A minibinder against a MafI family immunity protein

The binder covers a mixed surface on its target, a MafI family immunity protein from Gammaproteobacteria. Helical segments rich in acidic and aromatic side chains flank a polar loop, and a neighbouring patch of strand offers aliphatic side chains. The binder is a helical miniprotein of 93 residues. All structures and effects on binding described here come from computational prediction, and none from a laboratory test.

Target sequence: MDILKINYISEADVTLFDIRLSESEVIIYADCLNYVLSHLSDEQIYEKTECSNQKELSHYLEDLKTLIKSMEHKSYLPDRYKDL

Starting binder: SAIEALLKRLWRAVGNVMNEYLPVVSRKGVTAEEIEEALEAAEDQLEITEEVIRIVEEFAEDPEDKAKWLRKAKKEQRRLRTLIVLLKLKQAQ

Co-folded model of the target and the binder:
């Protein structure tokens, strides 16, 4: 992961990051989120993460899957992502 | 307690806003009307969340419970503030 820019938005007290991710990093993060969704209940997700439930957390996984689906050169994708 | 019940309702309400409107941030070709609907819902929920914070600050008696409850409510505030920032950025595109 490479940090390209950090933007603090003072009126909202929110920080935004512009970052560069490789395809390998995207796949690793998608694997991690899929593991959490497969093993944690809604209550555990609320207790241990910033998300309220599985449905909210799955939104972030779907964003990562959208990145994988957008790859132009997919010949080396793991079988678990070949059908995207 | 009444505050715990209020916080449970808060997390459910904020979760519903996030589930419905996070896709508006990520999706291409979103209409100005969809963005405005999302902003209105998120800003309305933020106002409710800030009122819950004021209730906890005023009425929580036990310091440990108060700290815990404020932490939970402020988590919801941060999530809504982030959503609103992202929606406003998308609106400006």
């Amino acid at each position: 992961m490479d940090i390209l820019k950090i933007n603090y938005i003072s009126e909202a007290d929110v920080t935004l990051f512009d970052i560069r991710l490789s395809e390998s990093e995207v796949i690793i993060y998608a694997d991690c989120l899929n593991y959490v969704l497969s093993h944690l209940s809604d209550e555990q997700i609320y207790e241990k993460t910033e998300c309220s439930n599985q449905k909210e957390l799955s939104h972030y996984l779907e964003d990562l899957k959208t990145l994988i689906k957008s790859m132009e050169h997919k010949s080396y994708l793991p079988d678990r992502y070949k059908d995207l | 307690s009444a505050i715990e019940a209020l916080l449970k309702r808060l997390w459910r309400a904020v979760g519903n806003v996030m589930n419905e409107y996070l896709p508006v941030v990520s999706r291409k070709g979103v209409t100005a009307e969809e963005i405005e609907e999302a902003l209105e819902a998120a800003e309305d929920q933020l106002e409710i969340t800030e009122e819950v914070i004021r209730i906890v600050e005023e009425f929580a008696e036990d310091p440990e419970d108060k700290a815990k409850w404020l932490r939970k409510a402020k988590k919801e505030q941060r999530r809504l503030r982030t959503l609103i920032v992202l929606l406003k950025l998308k609106q400006a595109q």

In the binder's first helix, W11 rests on target Y46, M18 on target E56, L22 on target E56, H59 and Y60, and P23 on target H59. Binder N19 lies against target K55 and hydrogen-bonds to the E56 backbone, while binder S26 hydrogen-bonds to target H59 and D63. From the binder's third helix, K75 and R79 reach the polar loop and its flanks, and V85 covers the strand patch. This design is the first running best.

1. At first pass, P23G seems neutral for predicted binding. The proline in the first helix leans on target H59, whereas glycine finds no lasting partner. Binder W11 also loses its packing on target Y46, while binder K75 and R79 add contacts with the loop. Either these shifts offset each other or the proline contributes little. The substitution is not kept.

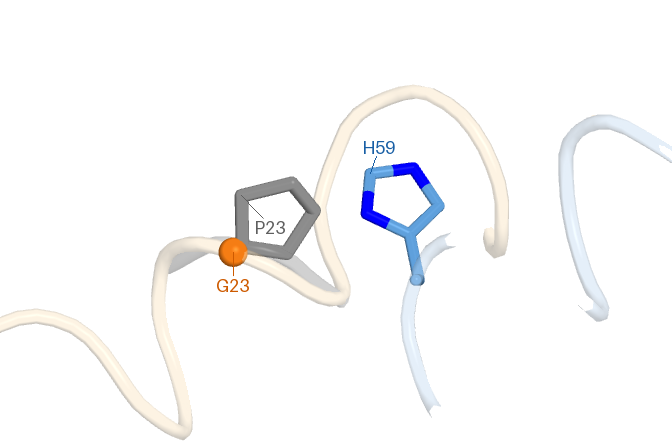
P23G beside target H59, with the old side chain in gray, the new in orange and the target's residues in blue. Each close-up shows one of several predicted models, with close polar atoms joined by dashes; the description keeps to bonds found in a majority of the models.

2. Carrying L89A, the binder is predicted to bind like the running best. This leucine, near the end of the third helix, only grazes target L16, and alanine makes no steady contact. So marginal a touch appears dispensable, and the running best stands.

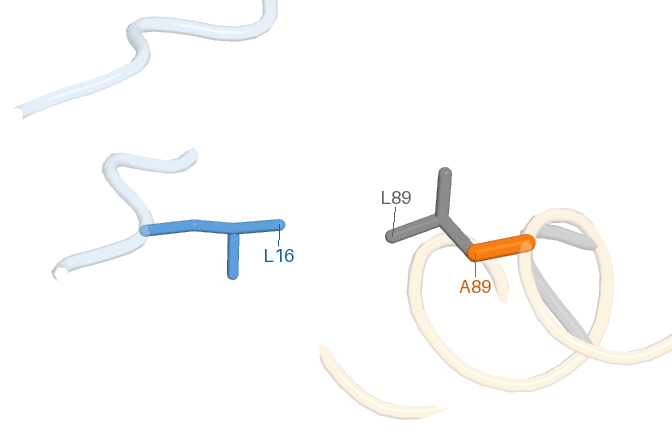
L89A beside target L16.

3. K75R is a probable wash in the prediction. The lysine hydrogen-bonds to the backbone of target Y46 and T49 and lies along E50. Arginine does the same and adds packing on target Y46. Both side chains are long, positive hydrogen-bond donors, which may make them interchangeable here. Lysine stays.

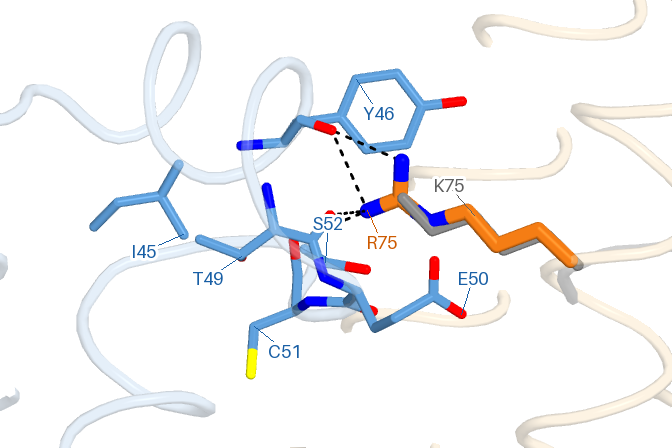
K75R with target I45, Y46, T49, E50, C51 and S52.

4. Once G15M is in the sequence, affinity is expected to be essentially unchanged. Glycine, in the first helix, scarcely reaches target S52, while methionine settles against both S52 and N53. However, binder N19 loses its hydrogen bond to the backbone of target E56. Nonpolar packing on a polar loop may earn too little to outweigh that loss, and glycine remains.

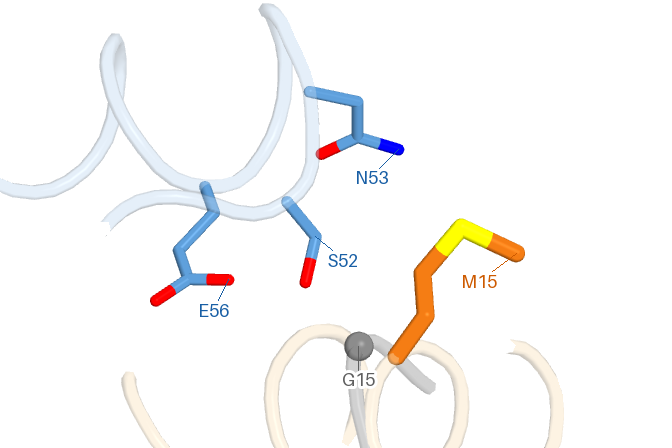
G15M with target S52, N53 and E56.

5. The T82W variant is modelled to bind about as tightly as the running best. Threonine, in the third helix, brushes target V14, whereas the much larger indole ring reaches target Y60. Binder W11 gains packing on target E43, and binder K75 and E76 gain contacts with target Y46, but the hydrogen bond from binder S26 to target D63 disappears. The added contacts bring no net benefit, and the variant is set aside.

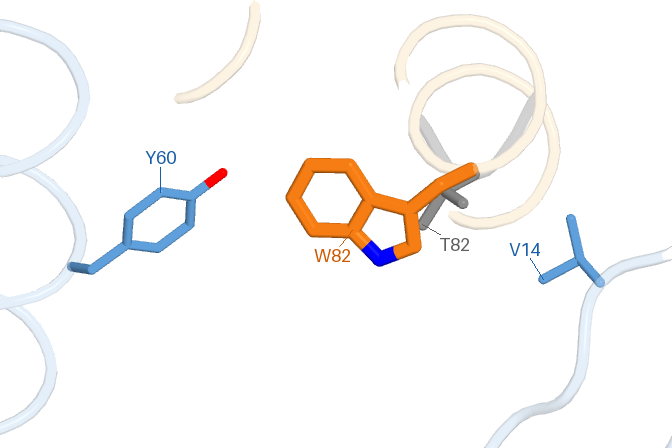
T82W with target V14 and Y60.

6. R79Y seems to hurt predicted binding. Arginine hydrogen-bonds to target S52 and the backbone of E50, and forms a salt bridge with E56. Tyrosine instead packs against and hydrogen-bonds to target E56 and Y60. Binder K75 loses its backbone hydrogen bonds and binder M18 leaves target E56, losses that new contacts, including a salt bridge from binder R78 to target D13, apparently cannot repay. The acidic site seems to prefer a flexible cation to a neutral ring, and arginine stays.

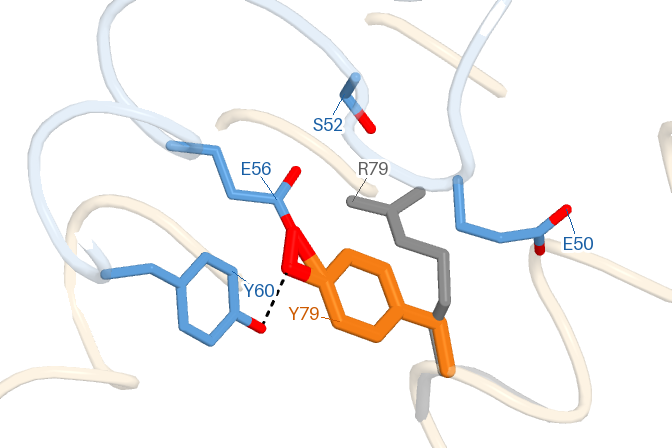
R79Y with target E50, S52, E56 and Y60.

7. With R81K, the binder is computed to bind much like the running best. Arginine, in the third helix, skims target A12, D13 and V14 in the strand patch, and lysine still skims A12 and V14. The exchange preserves the positive charge and disturbs no firm contact, which plausibly explains the tolerance. It is not carried forward.

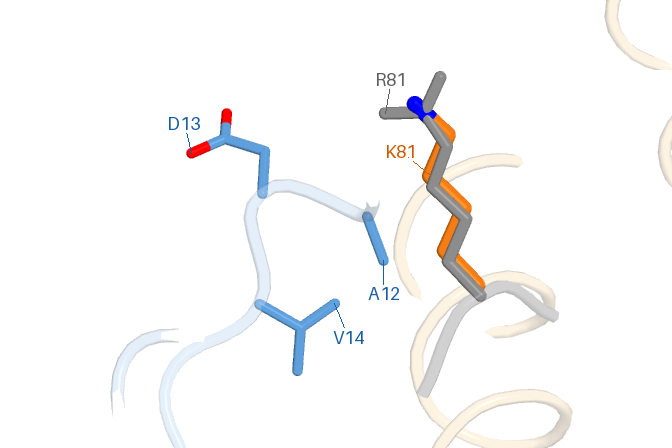
R81K with target A12, D13 and V14.

8. R81E is a probable impairment of modelled binding. Glutamate has the same faint contacts with target A12 and V14 as lysine, so the contacts do not explain the difference. Charge may, since an acid near target D13, on a generally acidic surface, can be repelled without touching it. Arginine is retained.

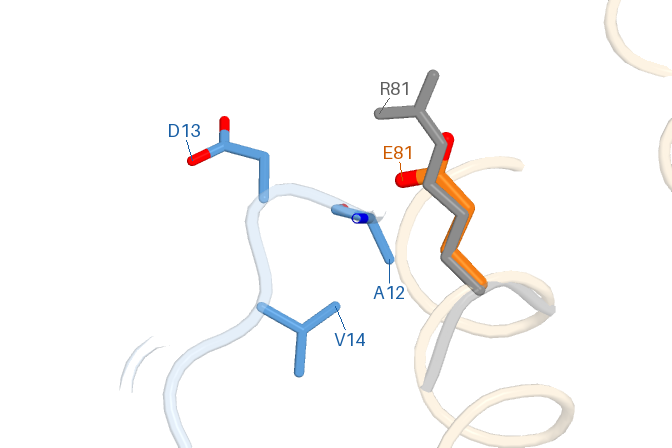
R81E with target A12, D13 and V14.

9. With S26Y in place, predicted affinity is lower. The serine hydroxyl, late in the first helix, hydrogen-bonds to target H59 and D63, while tyrosine merely rests against D63. Tyrosine also has a hydroxyl, but probably holds it too far from the backbone to serve the same partners. Serine stays.

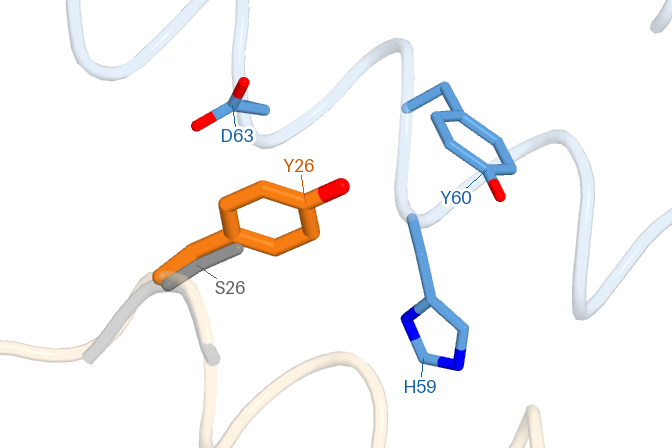
S26Y with target H59, Y60 and D63.

10. The V85I variant is expected to hold the target about as tightly as the running best. Valine sits on target I9, V14 and L16, and isoleucine on I9, A12 and L16. Elsewhere, binder P23 slips off target H59. The nonpolar patch appears to accept either branched side chain without rewarding the extra carbon, so valine remains.

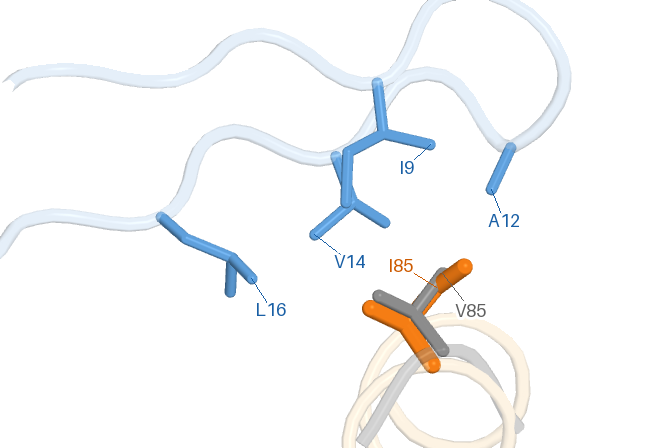
V85I with target I9, A12, V14 and L16.

11. V56I looks neutral for computed binding. This position lies in the binder's second helix, and neither valine nor isoleucine makes sustained contact with the target. A conservative change away from the interface has little obvious means of affecting recognition, and it is not adopted.

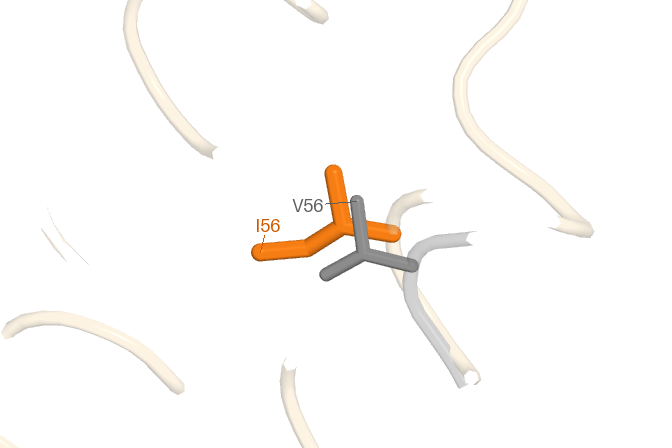
V56I, with no target residue near enough to be drawn.

12. Carrying W11F, the binder is predicted to match the running best. Phenylalanine lies against target Y46 just as tryptophan does, which suggests that an aromatic face is sufficient and that the larger indole is not essential. Tryptophan stays.

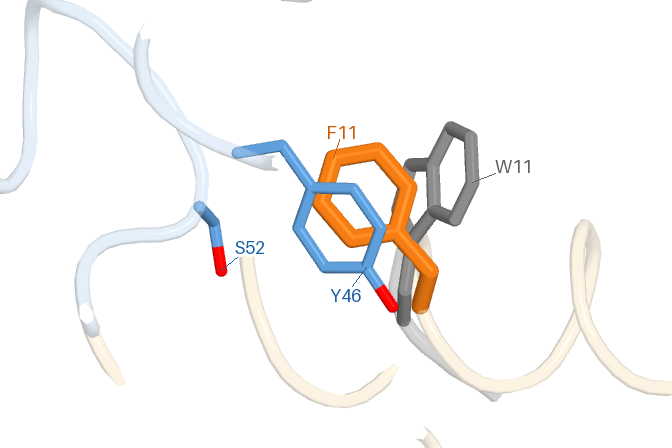
W11F with target Y46 and S52.

13. R79K is a probable improvement in predicted binding. Lysine preserves the hydrogen bonds to target S52 and the E50 backbone, keeps the salt bridge with E56, and adds packing on E50. Nearby, binder K75 now lies against target Y46, and binder E76 hydrogen-bonds to that tyrosine. Those Y46 contacts also arise with T82W, without net gain, so they may not be the whole explanation. Taken with R79Y, the result suggests that the site wants a positive charge and accommodates the compact ammonium group better than the broad guanidinium. This variant becomes the running best.

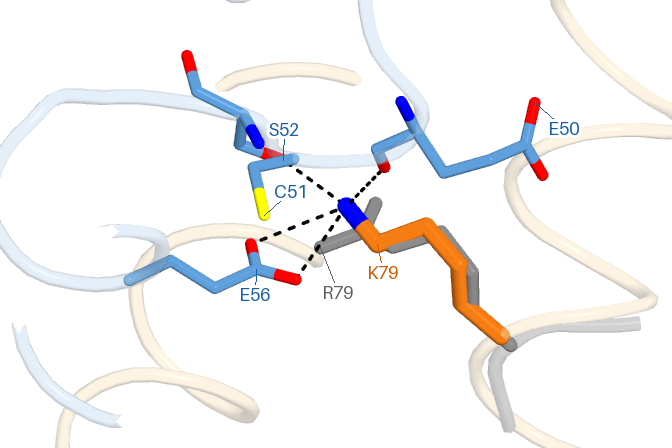
R79K with target E50, C51, S52 and E56.

14. Once L22Y is added, affinity is expected to be far lower. In the running best, leucine nestles against target H59 and Y60. Tyrosine keeps both contacts and adds a hydrogen bond to target D63, but binder S26 loses its bond to target H59. On the third helix, the salt bridge from binder K72 to target E47 and the bond from binder E76 to target Y46 also vanish. Such scattered losses suggest that the bulky ring changes how the whole binder sits. Leucine is retained.

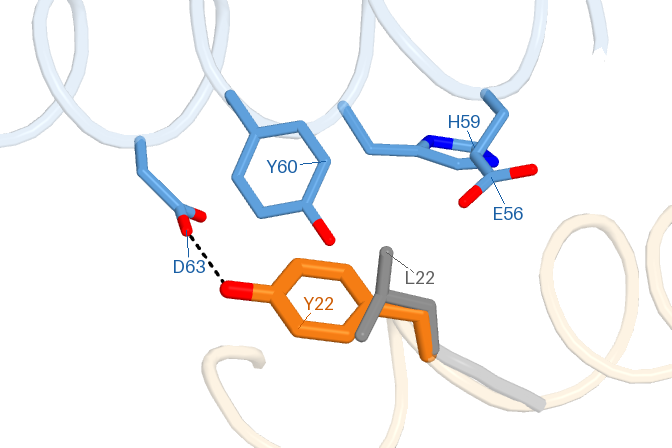
L22Y with target E56, H59, Y60 and D63.

15. The N19D variant is computed to bind about as tightly as the running best. Aspartate keeps the asparagine's packing on target K55 and its hydrogen bond to the E56 backbone, and gains a bond to N53. It also places a negative charge close to target E56, and binder K72 loses its salt bridge with target E47. Gain and cost seem to cancel, and asparagine stays.

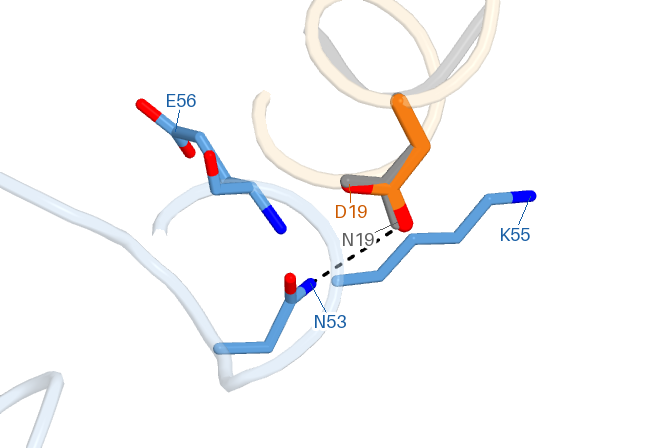
N19D with target N53, K55 and E56.

16. E76D seems to help predicted binding. Either acid hydrogen-bonds from the third helix to target Y46, so that contact alone does not explain the gain. The differences lie elsewhere, as binder W11 adds packing on target D42 and binder K79 on target E56. Aspartate is shorter by a methylene group and may let the surfaces settle closer while keeping the bond. The substitution is carried forward.

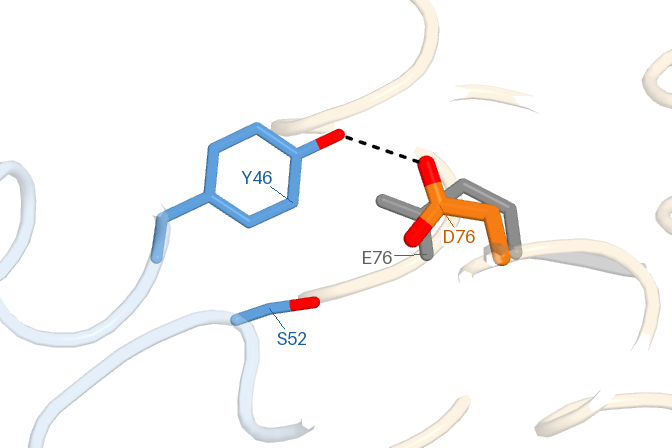
E76D with target Y46 and S52.

The best design overall is R79K+E76D. It is predicted to bind far better than the starting design, and its interface is modelled with confidence.

Final binder: SAIEALLKRLWRAVGNVMNEYLPVVSRKGVTAEEIEEALEAAEDQLEITEEVIRIVEEFAEDPEDKAKWLRKAKKDQRKLRTLIVLLKLKQAQ

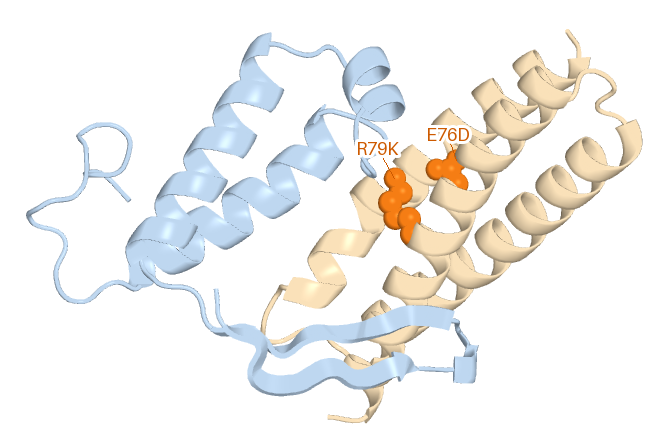
The final complex, with the target in pale blue, the binder in pale orange and the side chains of R79K+E76D as orange spheres.

The predictions favor a binder that brings positive hydrogen-bond donors to the target's loop and the acids around it. Lysine is the best residue tried at binder position 79, where it engages target E50, S52 and E56, while either lysine or arginine serves at position 75. In the final design, binder K72 and R78 add salt bridges to target E47 and E50, respectively. Target Y46 is well served by a short acid at binder position 76 and an aromatic ring at position 11.

Against target H59, Y60 and D63, the predictions favor leucine at binder position 22 and the small hydroxyl side chain of serine at position 26. The strand patch takes valine or isoleucine at binder position 85. Extra bulk at binder position 15 or 82 adds contacts without a predicted benefit. The changes to avoid in the binder are an acid at position 81 and tyrosine at positions 26, 79 and, above all, 22.